The target is a DUF3459 domain-containing protein from Bacteroidota.

Target sequence: MHAPFAVFTQTMANGVPLIYSGQEEPVLRPLKFFDKDPMTFGKYERAKFYQTLLALRKRNPALAADASFRKVSVGDDRAVYAYVREKAGKKVLVILNLSNKEQTISVKEKALQGRPYNLFMYTNELLTTKPWKVEPWGYVVYEYGR

Starting minibinder: QTPREILEILKRNAKNFNVRKFELPGGMTVLIFESKDGKYEYDVLIDKDGRILLFMIDTETGEVYVREN

The predicted pose of the binder on its target:
């Protein structure tokens, strides 16, 4: 259920900056306490999944903070959230099913068709206008220009 | 410590983070607290009912820890 949100947090930019009122605290011990107390946090079973996303964010210029962002529509926009990040000839297409129902996806933009690399399937895939289905809470990440 | 309590601590210490907010379909709110020292990231997901799922990520090792309501 939460996997597509992890994909989102590691591939998104341009969120609304939030500034909370309050004085700067000179002591960081409470924050370091969180960092050093494994009994406070359960280990996330999908560590490899998250590590794959973090590695992508580090190595792919399309996910740099200054890379462009644009929404694309590839299904029911009330349930399917998709976007493209682009910089320096590299593109990343993210497709998220943010619903508890199977969703039908079709990528109609010609610039996104071809043989992008499917990050989580570890292979290039032919991507055309042919529709396909993404399971509830499913996700797809494609890299272009690898 | 509950995810709500951790979120309040993060808010009180917000000057040590770059904080961003996103609103997603289905009433989901996402808050991302990136530590300014670059060592940690806290991803806070709040659903339409106010339930909280919190991830703490060690950005150097990729280790991920979770706390949920």
């Amino acid at each position: 259920m939460h996997a597509p949100f992890a994909v989102f947090t590691q591939t998104m930019a341009n969120g609304v900056p939030l500034i909370y009122s309050g004085q700067e605290e000179p002591v960081l011990r409470p924050l370091k306490f969180f960092d050093k107390d494994p009994m406070t946090f359960g280990k996330y079973e999908r560590a490899k999944f998250y590590q794959t996303l973090l590695a992508l964010r580090k190595r792919n210029p399309a996910l740099a903070a200054d890379a462009s962002f644009r929404k694309v529509s590839v299904g029911d926009d009330r349930a399917v959230y998709a976007y493209v990040r682009e910089k320096a000839g590299k593109k990343v297409l993210v497709i998220l099913n943010l619903s508890n129902k199977e969703q039908t996806i079709s990528v109609k933009e010609k610039a996104l068709q071809g043989r992008p690399y499917n990050l989580f399937m570890y292979t290039n895939e032919l991507l055309t206008t042919k529709p396909w289905k993404v399971e509830p809470w499913g996700y797809v990440v494609y890299e272009y220009g690898r | 410590q509950t995810p709500r309590e951790i979120l309040e601590i993060l808010k009180r210490n917000a000057k040590n983070f770059n904080v961003r907010k996103f609103e997603l379909p289905g009433g989901m709110t996402v808050l991302i607290f990136e530590s300014k020292d670059g060592k940690y990231e806290y991803d806070v997901l709040i659903d339409k009912d106010g339930r909280i799922l919190l991830f703490m990520i060690d950005t150097e090792t990729g280790e991920v820890y979770v706390r949920e309501n």

Every structure and binding outcome here is a prediction from a modeled interface, and none has been measured.

## Mutant 1: L53M

L53M is predicted to bind more weakly than the starting design, which remains the current lead. Binder Leu53, on strand 4, rests against target His2. With methionine, the complex has no reliable modeled arrangement, so the contacts cannot explain the loss.

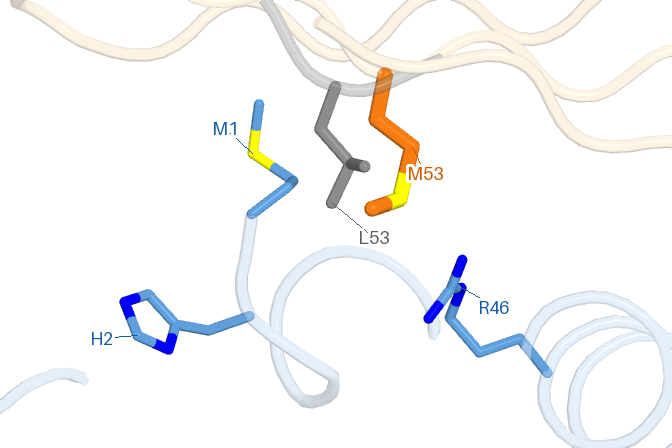
L53M beside target Met1, His2 and Arg46, with the old side chain gray, the new one orange and target residues blue. Throughout, dashed lines are the polar contacts of just the one model drawn; only those that persist from model to model count as bonds in the text.

## Mutant 2: L24F

L24F ranks about level with the current lead and is not kept. On binder strand 1, Leu24 sits among target Phe5, Phe8 and Tyr81. Phenylalanine keeps Phe5 and Phe8 but loses Tyr81, and the binder shifts, trading contacts elsewhere. This aromatic patch seems to accept a larger hydrophobic group without rewarding it.

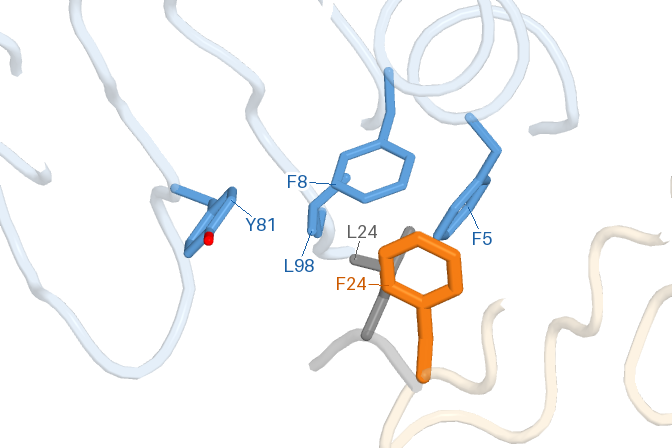
L24F with target Phe5, Phe8, Tyr81 and Leu98.

## Mutant 3: R67F

R67F is predicted to bind more tightly and becomes the current lead. Binder Arg67, on strand 5, only grazes target Met39, whereas phenylalanine lies against target Thr40 and Phe41. The ring probably offers useful nonpolar surface where the flexible, charged chain offered little.

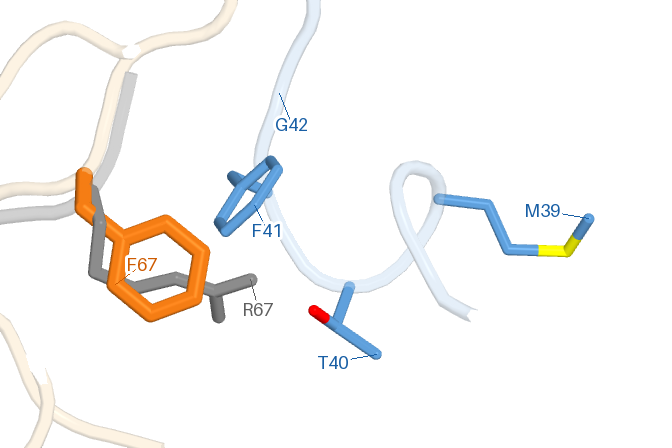
R67F near target Met39, Thr40, Phe41 and Gly42.

## Mutant 4: L24R

With L24R, predicted binding is far weaker, and the mutation is dropped. In the current lead, binder Leu24 nestles against target Phe8, Tyr81 and Leu98, while the arginine mutant cannot be placed with confidence. Since phenylalanine is tolerated here, the likely problem is burying a charge in a hydrophobic patch.

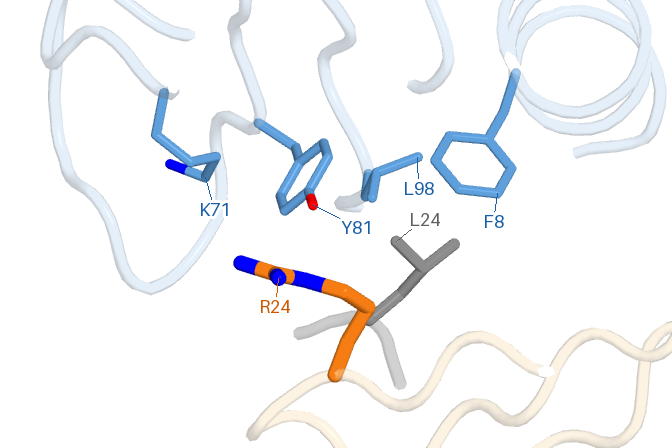
L24R overlaid on the earlier design's pose, with target Phe8, Lys71, Tyr81 and Leu98.

## Mutant 5: E41F

E41F underperforms the current lead in silico. Binder Glu41, on strand 3, hydrogen-bonds to target Gln10 and forms a salt bridge with target Arg57. Phenylalanine merely leans on Arg57, and binder Asp43 also loses its bond to Gln10. Packing appears to be a poor substitute for polar interactions here, and glutamate stays.

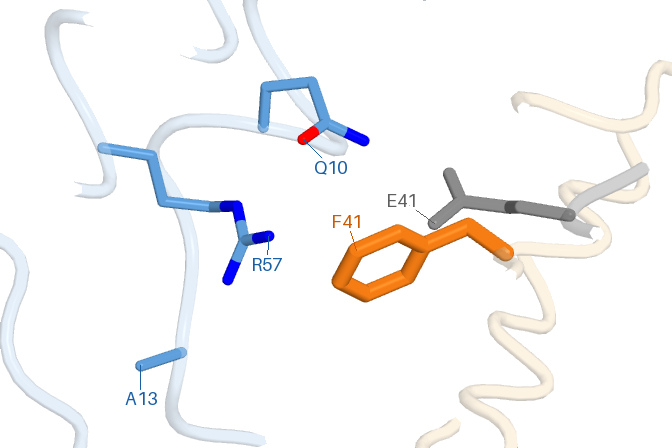
E41F with target Gln10, Ala13 and Arg57.

## Mutant 6: R20L

R20L ranks lower and is discarded. From binder strand 1, Arg20 donates hydrogen bonds to the backbone of target Ala13 and Val16. Leucine touches target Gly15 and Pro17 instead, but its side chain cannot bond to backbone carbonyls, which plausibly accounts for the drop.

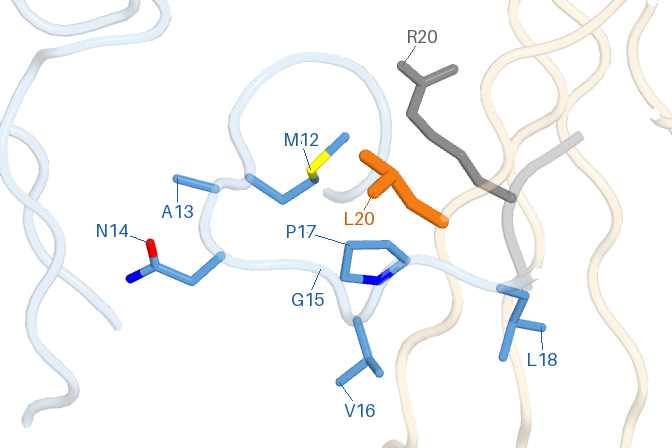
R20L along the target stretch from Met12 to Leu18.

## Mutant 7: E41Q

E41Q is predicted to bind better and joins R67F in the current lead. Binder Glu41's salt bridge to target Arg57 becomes a hydrogen bond, and its bond to target Gln10 goes. The binder also repositions: its Arg20 bonds to target Asn14, and its Leu24 and Met28 reach target Phe5. Taken with E41F, this suggests that the position needs a hydrogen-bonding group but not a charge.

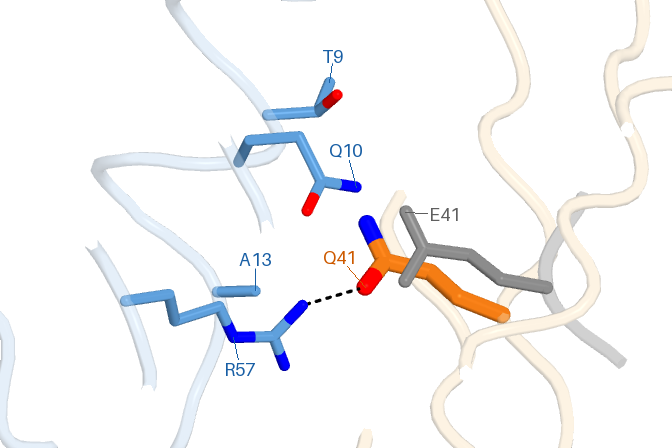
E41Q with target Thr9, Gln10, Ala13 and Arg57.

## Mutant 8: G62D

G62D ranks far below the current lead and is rejected. Binder Gly62, on strand 5, lightly brushes target Ala47, Tyr50, Gln51 and Leu54. Aspartate contacts Leu54 and forms a salt bridge with target Lys58, but the binder moves, and its Arg20 and Glu34 lose their hydrogen bonds to target Asn14. There may be too little room for a side chain, even one that pairs charges.

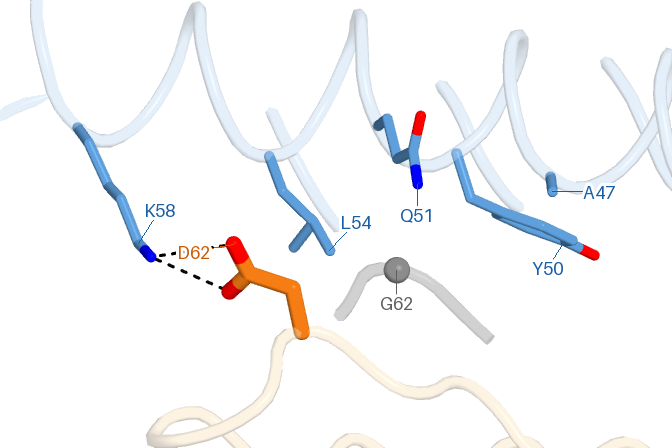
G62D facing target Ala47, Tyr50, Gln51, Leu54 and Lys58.

## Mutant 9: P25Y+K36M

P25Y+K36M is predicted to bind much worse, so neither loop mutation is kept. Binder Pro25 sits on target Tyr81 and Leu98; tyrosine keeps Tyr81, meets target Arg78 and bonds to the backbone of target Asp77. Binder Lys36 touches target Ile19, while methionine finds no lasting partner. The binder shifts and again loses its bonds to target Asn14. Either mutation could be responsible.

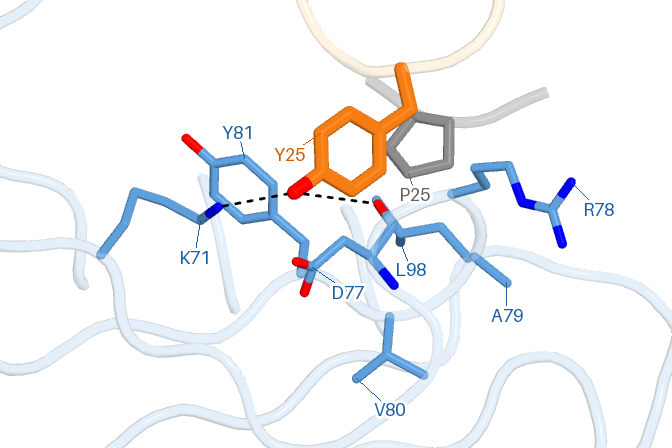
P25Y with target Asp77, Arg78, Tyr81 and Leu98.

## Mutant 10: K15E+N16D

K15E+N16D leaves predicted binding essentially unchanged, and the current lead stands. On binder helix 1, position 15 has no stable target contact as either lysine or glutamate. Binder Asn16 touches target Val27 and Leu28, and aspartate gives that up, while binder Met56 picks up target Phe34. This end of the helix seems to contribute little.

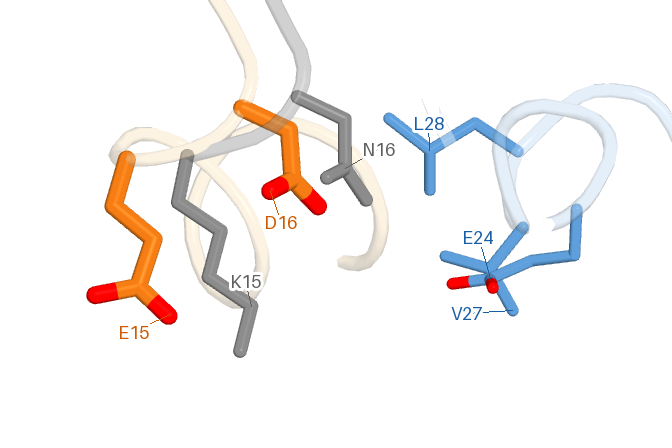
K15E+N16D near target Glu24, Val27 and Leu28.

## Mutant 11: I6L+E34R

I6L+E34R underperforms by a wide margin in silico and is dropped. On binder helix 1, Leu6 keeps isoleucine's contact with target Phe34 and adds Phe33. On strand 2, binder Glu34 bonds to the backbone of target Asn14 and pairs with target Arg57. Arginine still bonds to Asn14 but puts positive charge beside Arg57, and the pose changes. Repulsion is a reasonable suspect, though neither mutation is tested alone.

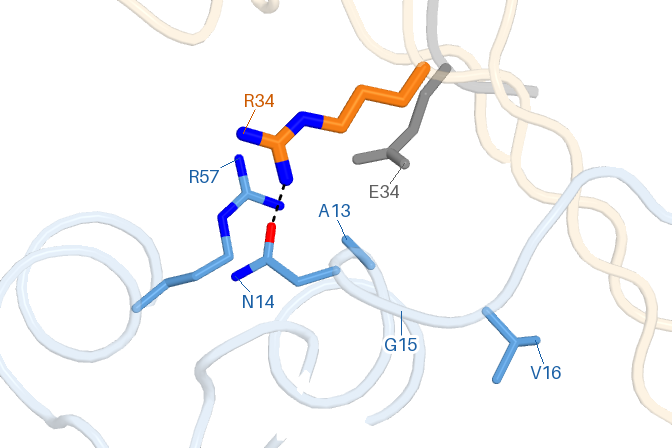
E34R with target Ala13, Asn14, Gly15, Val16 and Arg57.

## Mutant 12: M28F

Predicted binding is stronger with M28F, which is added to the current lead. Binder Met28, on strand 2, contacts target Phe5. Phenylalanine holds that contact and extends to target Trp137, while binder Pro25 gains target Arg78. A broad, rigid ring probably fits between these aromatic residues better than methionine does.

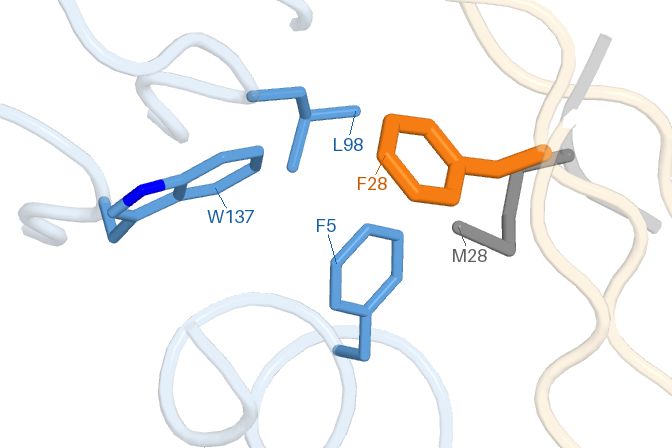
M28F with target Phe5, Leu98 and Trp137.

## Mutant 13: Q1M

Q1M ranks about the same as the current lead and is not retained. Binder Gln1 only skims target Phe33, Phe34 and Asp35, and methionine makes no persistent contact. That is consistent with a loosely held chain end.

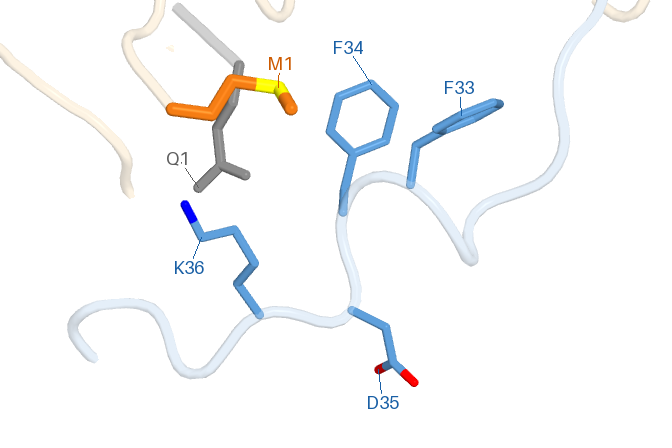
Q1M near target Phe33, Phe34, Asp35 and Lys36.

## Mutant 14: F17K+V64A

F17K+V64A performs on a par with the current lead in silico, and neither mutation carries forward. On binder strand 1, Phe17 touches target Leu28, whereas lysine has no steady partner. On strand 5, Ala64 still reaches target Tyr50 as valine does, with the binder somewhat displaced. The individual effects cannot be separated.

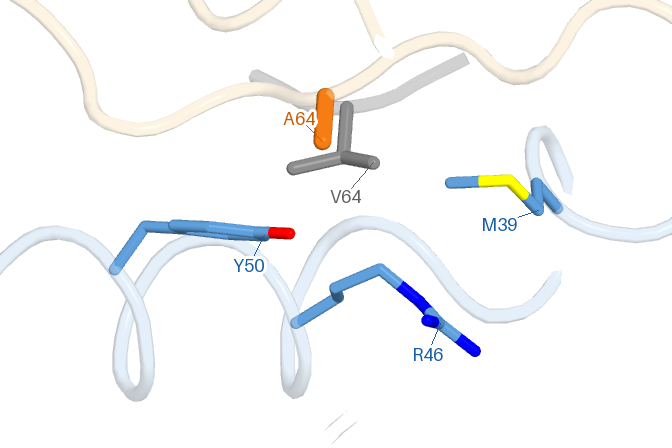
V64A with target Met39, Arg46 and Tyr50.

## Mutant 15: F28L

F28L is predicted to bind far more weakly, so binder Phe28 stays. Leucine retains target Phe5 but loses target Trp137, and the binder shifts. Methionine also misses Trp137, which supports the idea that reaching it matters and that hydrophobicity alone is insufficient.

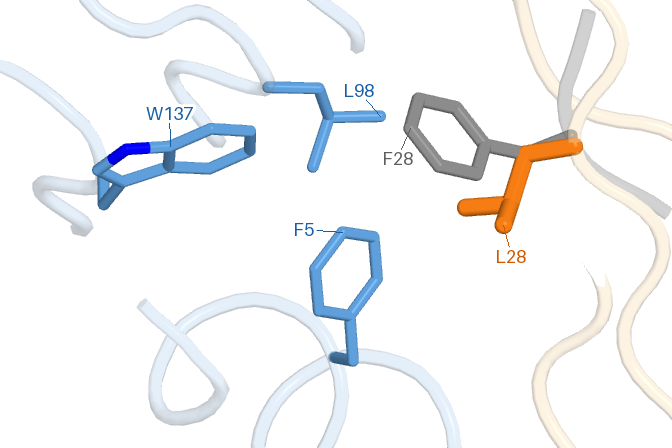
F28L with target Phe5, Leu98 and Trp137.

## Mutant 16: I9E+D58V

I9E+D58V ranks higher, and both mutations enter the current lead. On binder helix 1, Ile9 lies against target Leu28 and Phe33, while glutamate has no regular contact. On strand 4, binder Asp58 grazes target Leu54, and valine only grazes Leu54 and Gln10. The binder resettles, with its Phe28 reaching target Met1 and its Asp43 bonding to target Gln10. Contacts at the mutated sites do not explain the gain, and neither mutation can take sole credit.

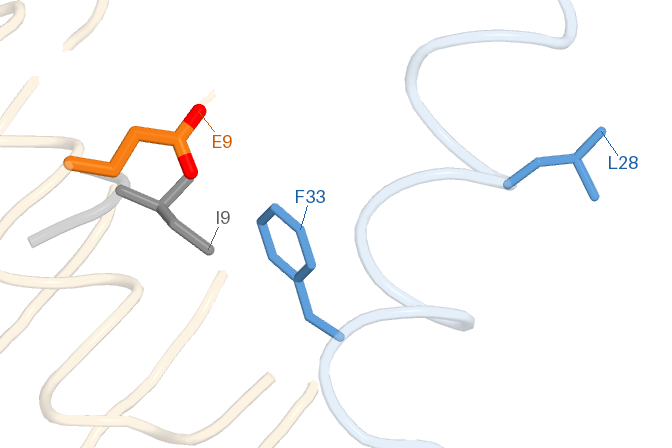
I9E beside target Leu28 and Phe33.

## Mutant 17: V64A

V64A, this time alone, is predicted to bind much worse and is rejected. Binder Val64 rests on target Tyr50; alanine loses it and scarcely reaches target Leu54. The binder moves, and its Arg20 loses hydrogen bonds to target Met12 and Asn14. In mutant 14, alanine still touches Tyr50, so the cost of shortening this side chain may depend on the surrounding sequence and pose.

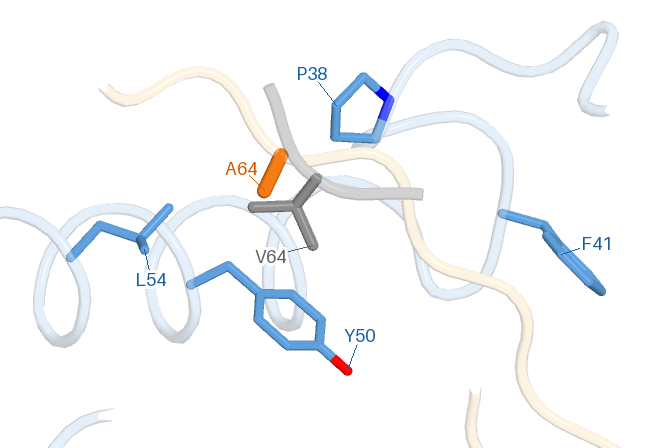
V64A with target Pro38, Phe41, Tyr50 and Leu54.

## Mutant 18: V30Y

V30Y ranks far lower, leaving the current lead in place. Binder Val30, on strand 2, contacts target Phe8, and tyrosine spreads across target Phe5, Phe8 and Thr9. However, binder Arg20 loses its bonds to target Met12 and Asn14, and binder Ile6 leaves target Phe34. The bulky ring probably pushes the binder out of position.

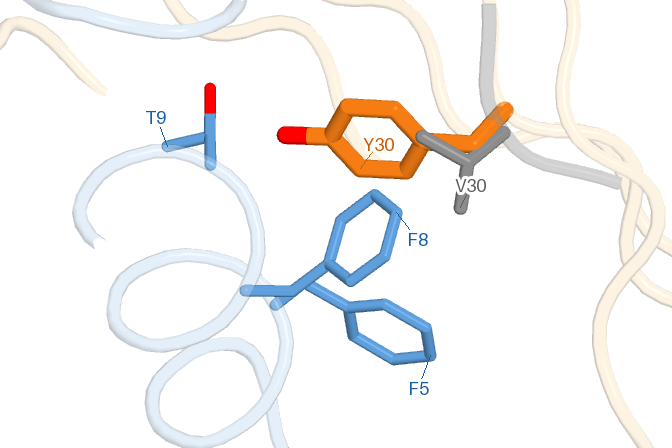
V30Y against target Phe5, Phe8 and Thr9.

## What the predictions favor

The best design overall is mutant 16, carrying I9E+M28F+E41Q+D58V+R67F. It ranks far above the starting design, and its interface is modeled with confidence.

Final sequence: QTPREILEELKRNAKNFNVRKFELPGGFTVLIFESKDGKYQYDVLIDKDGRILLFMIVTETGEVYVFEN

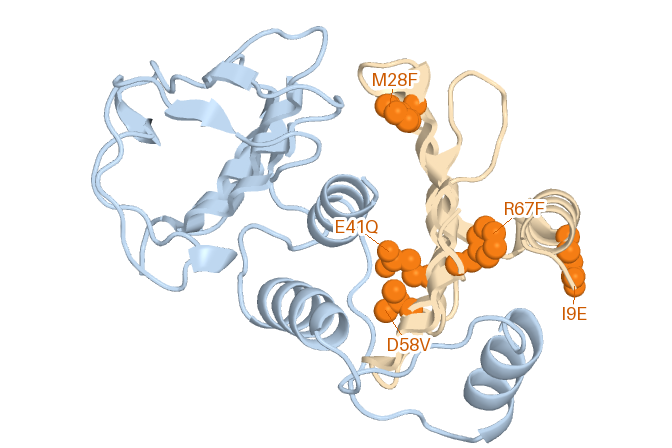
The final complex, with the target pale blue, the binder pale orange and side chains that differ from the start as orange spheres.

The predictions favor well-fitted hydrophobic side chains over target Phe5, Phe8, Tyr81, Leu98 and Trp137. On the binder, that means an aromatic ring at 28, leucine or phenylalanine at 24, and a compact valine at 30. Binder Val64 covers target Tyr50 and is preferred to alanine in the final background. Phenylalanine at binder position 67 helps when introduced, although it has no steady contact in the final model.

The target's polar stretch appears to want hydrogen-bonding partners. Binder Arg20 and Glu34 engage target Asn14 and the neighboring backbone, binder Asp43 bonds to target Thr9 and Gln10, and a neutral Gln41 on the binder meets target Arg57.

The predictions disfavor arginine at binder position 24, leucine at 28, hydrophobic replacements at 20 or 41, added bulk at 30, aspartate in place of Gly62 and, less certainly, positive charge near target Arg57. Several of the largest predicted losses gain a local contact while breaking the bond from binder Arg20 to target Asn14, so judge each new contact by what happens to the rest of the interface.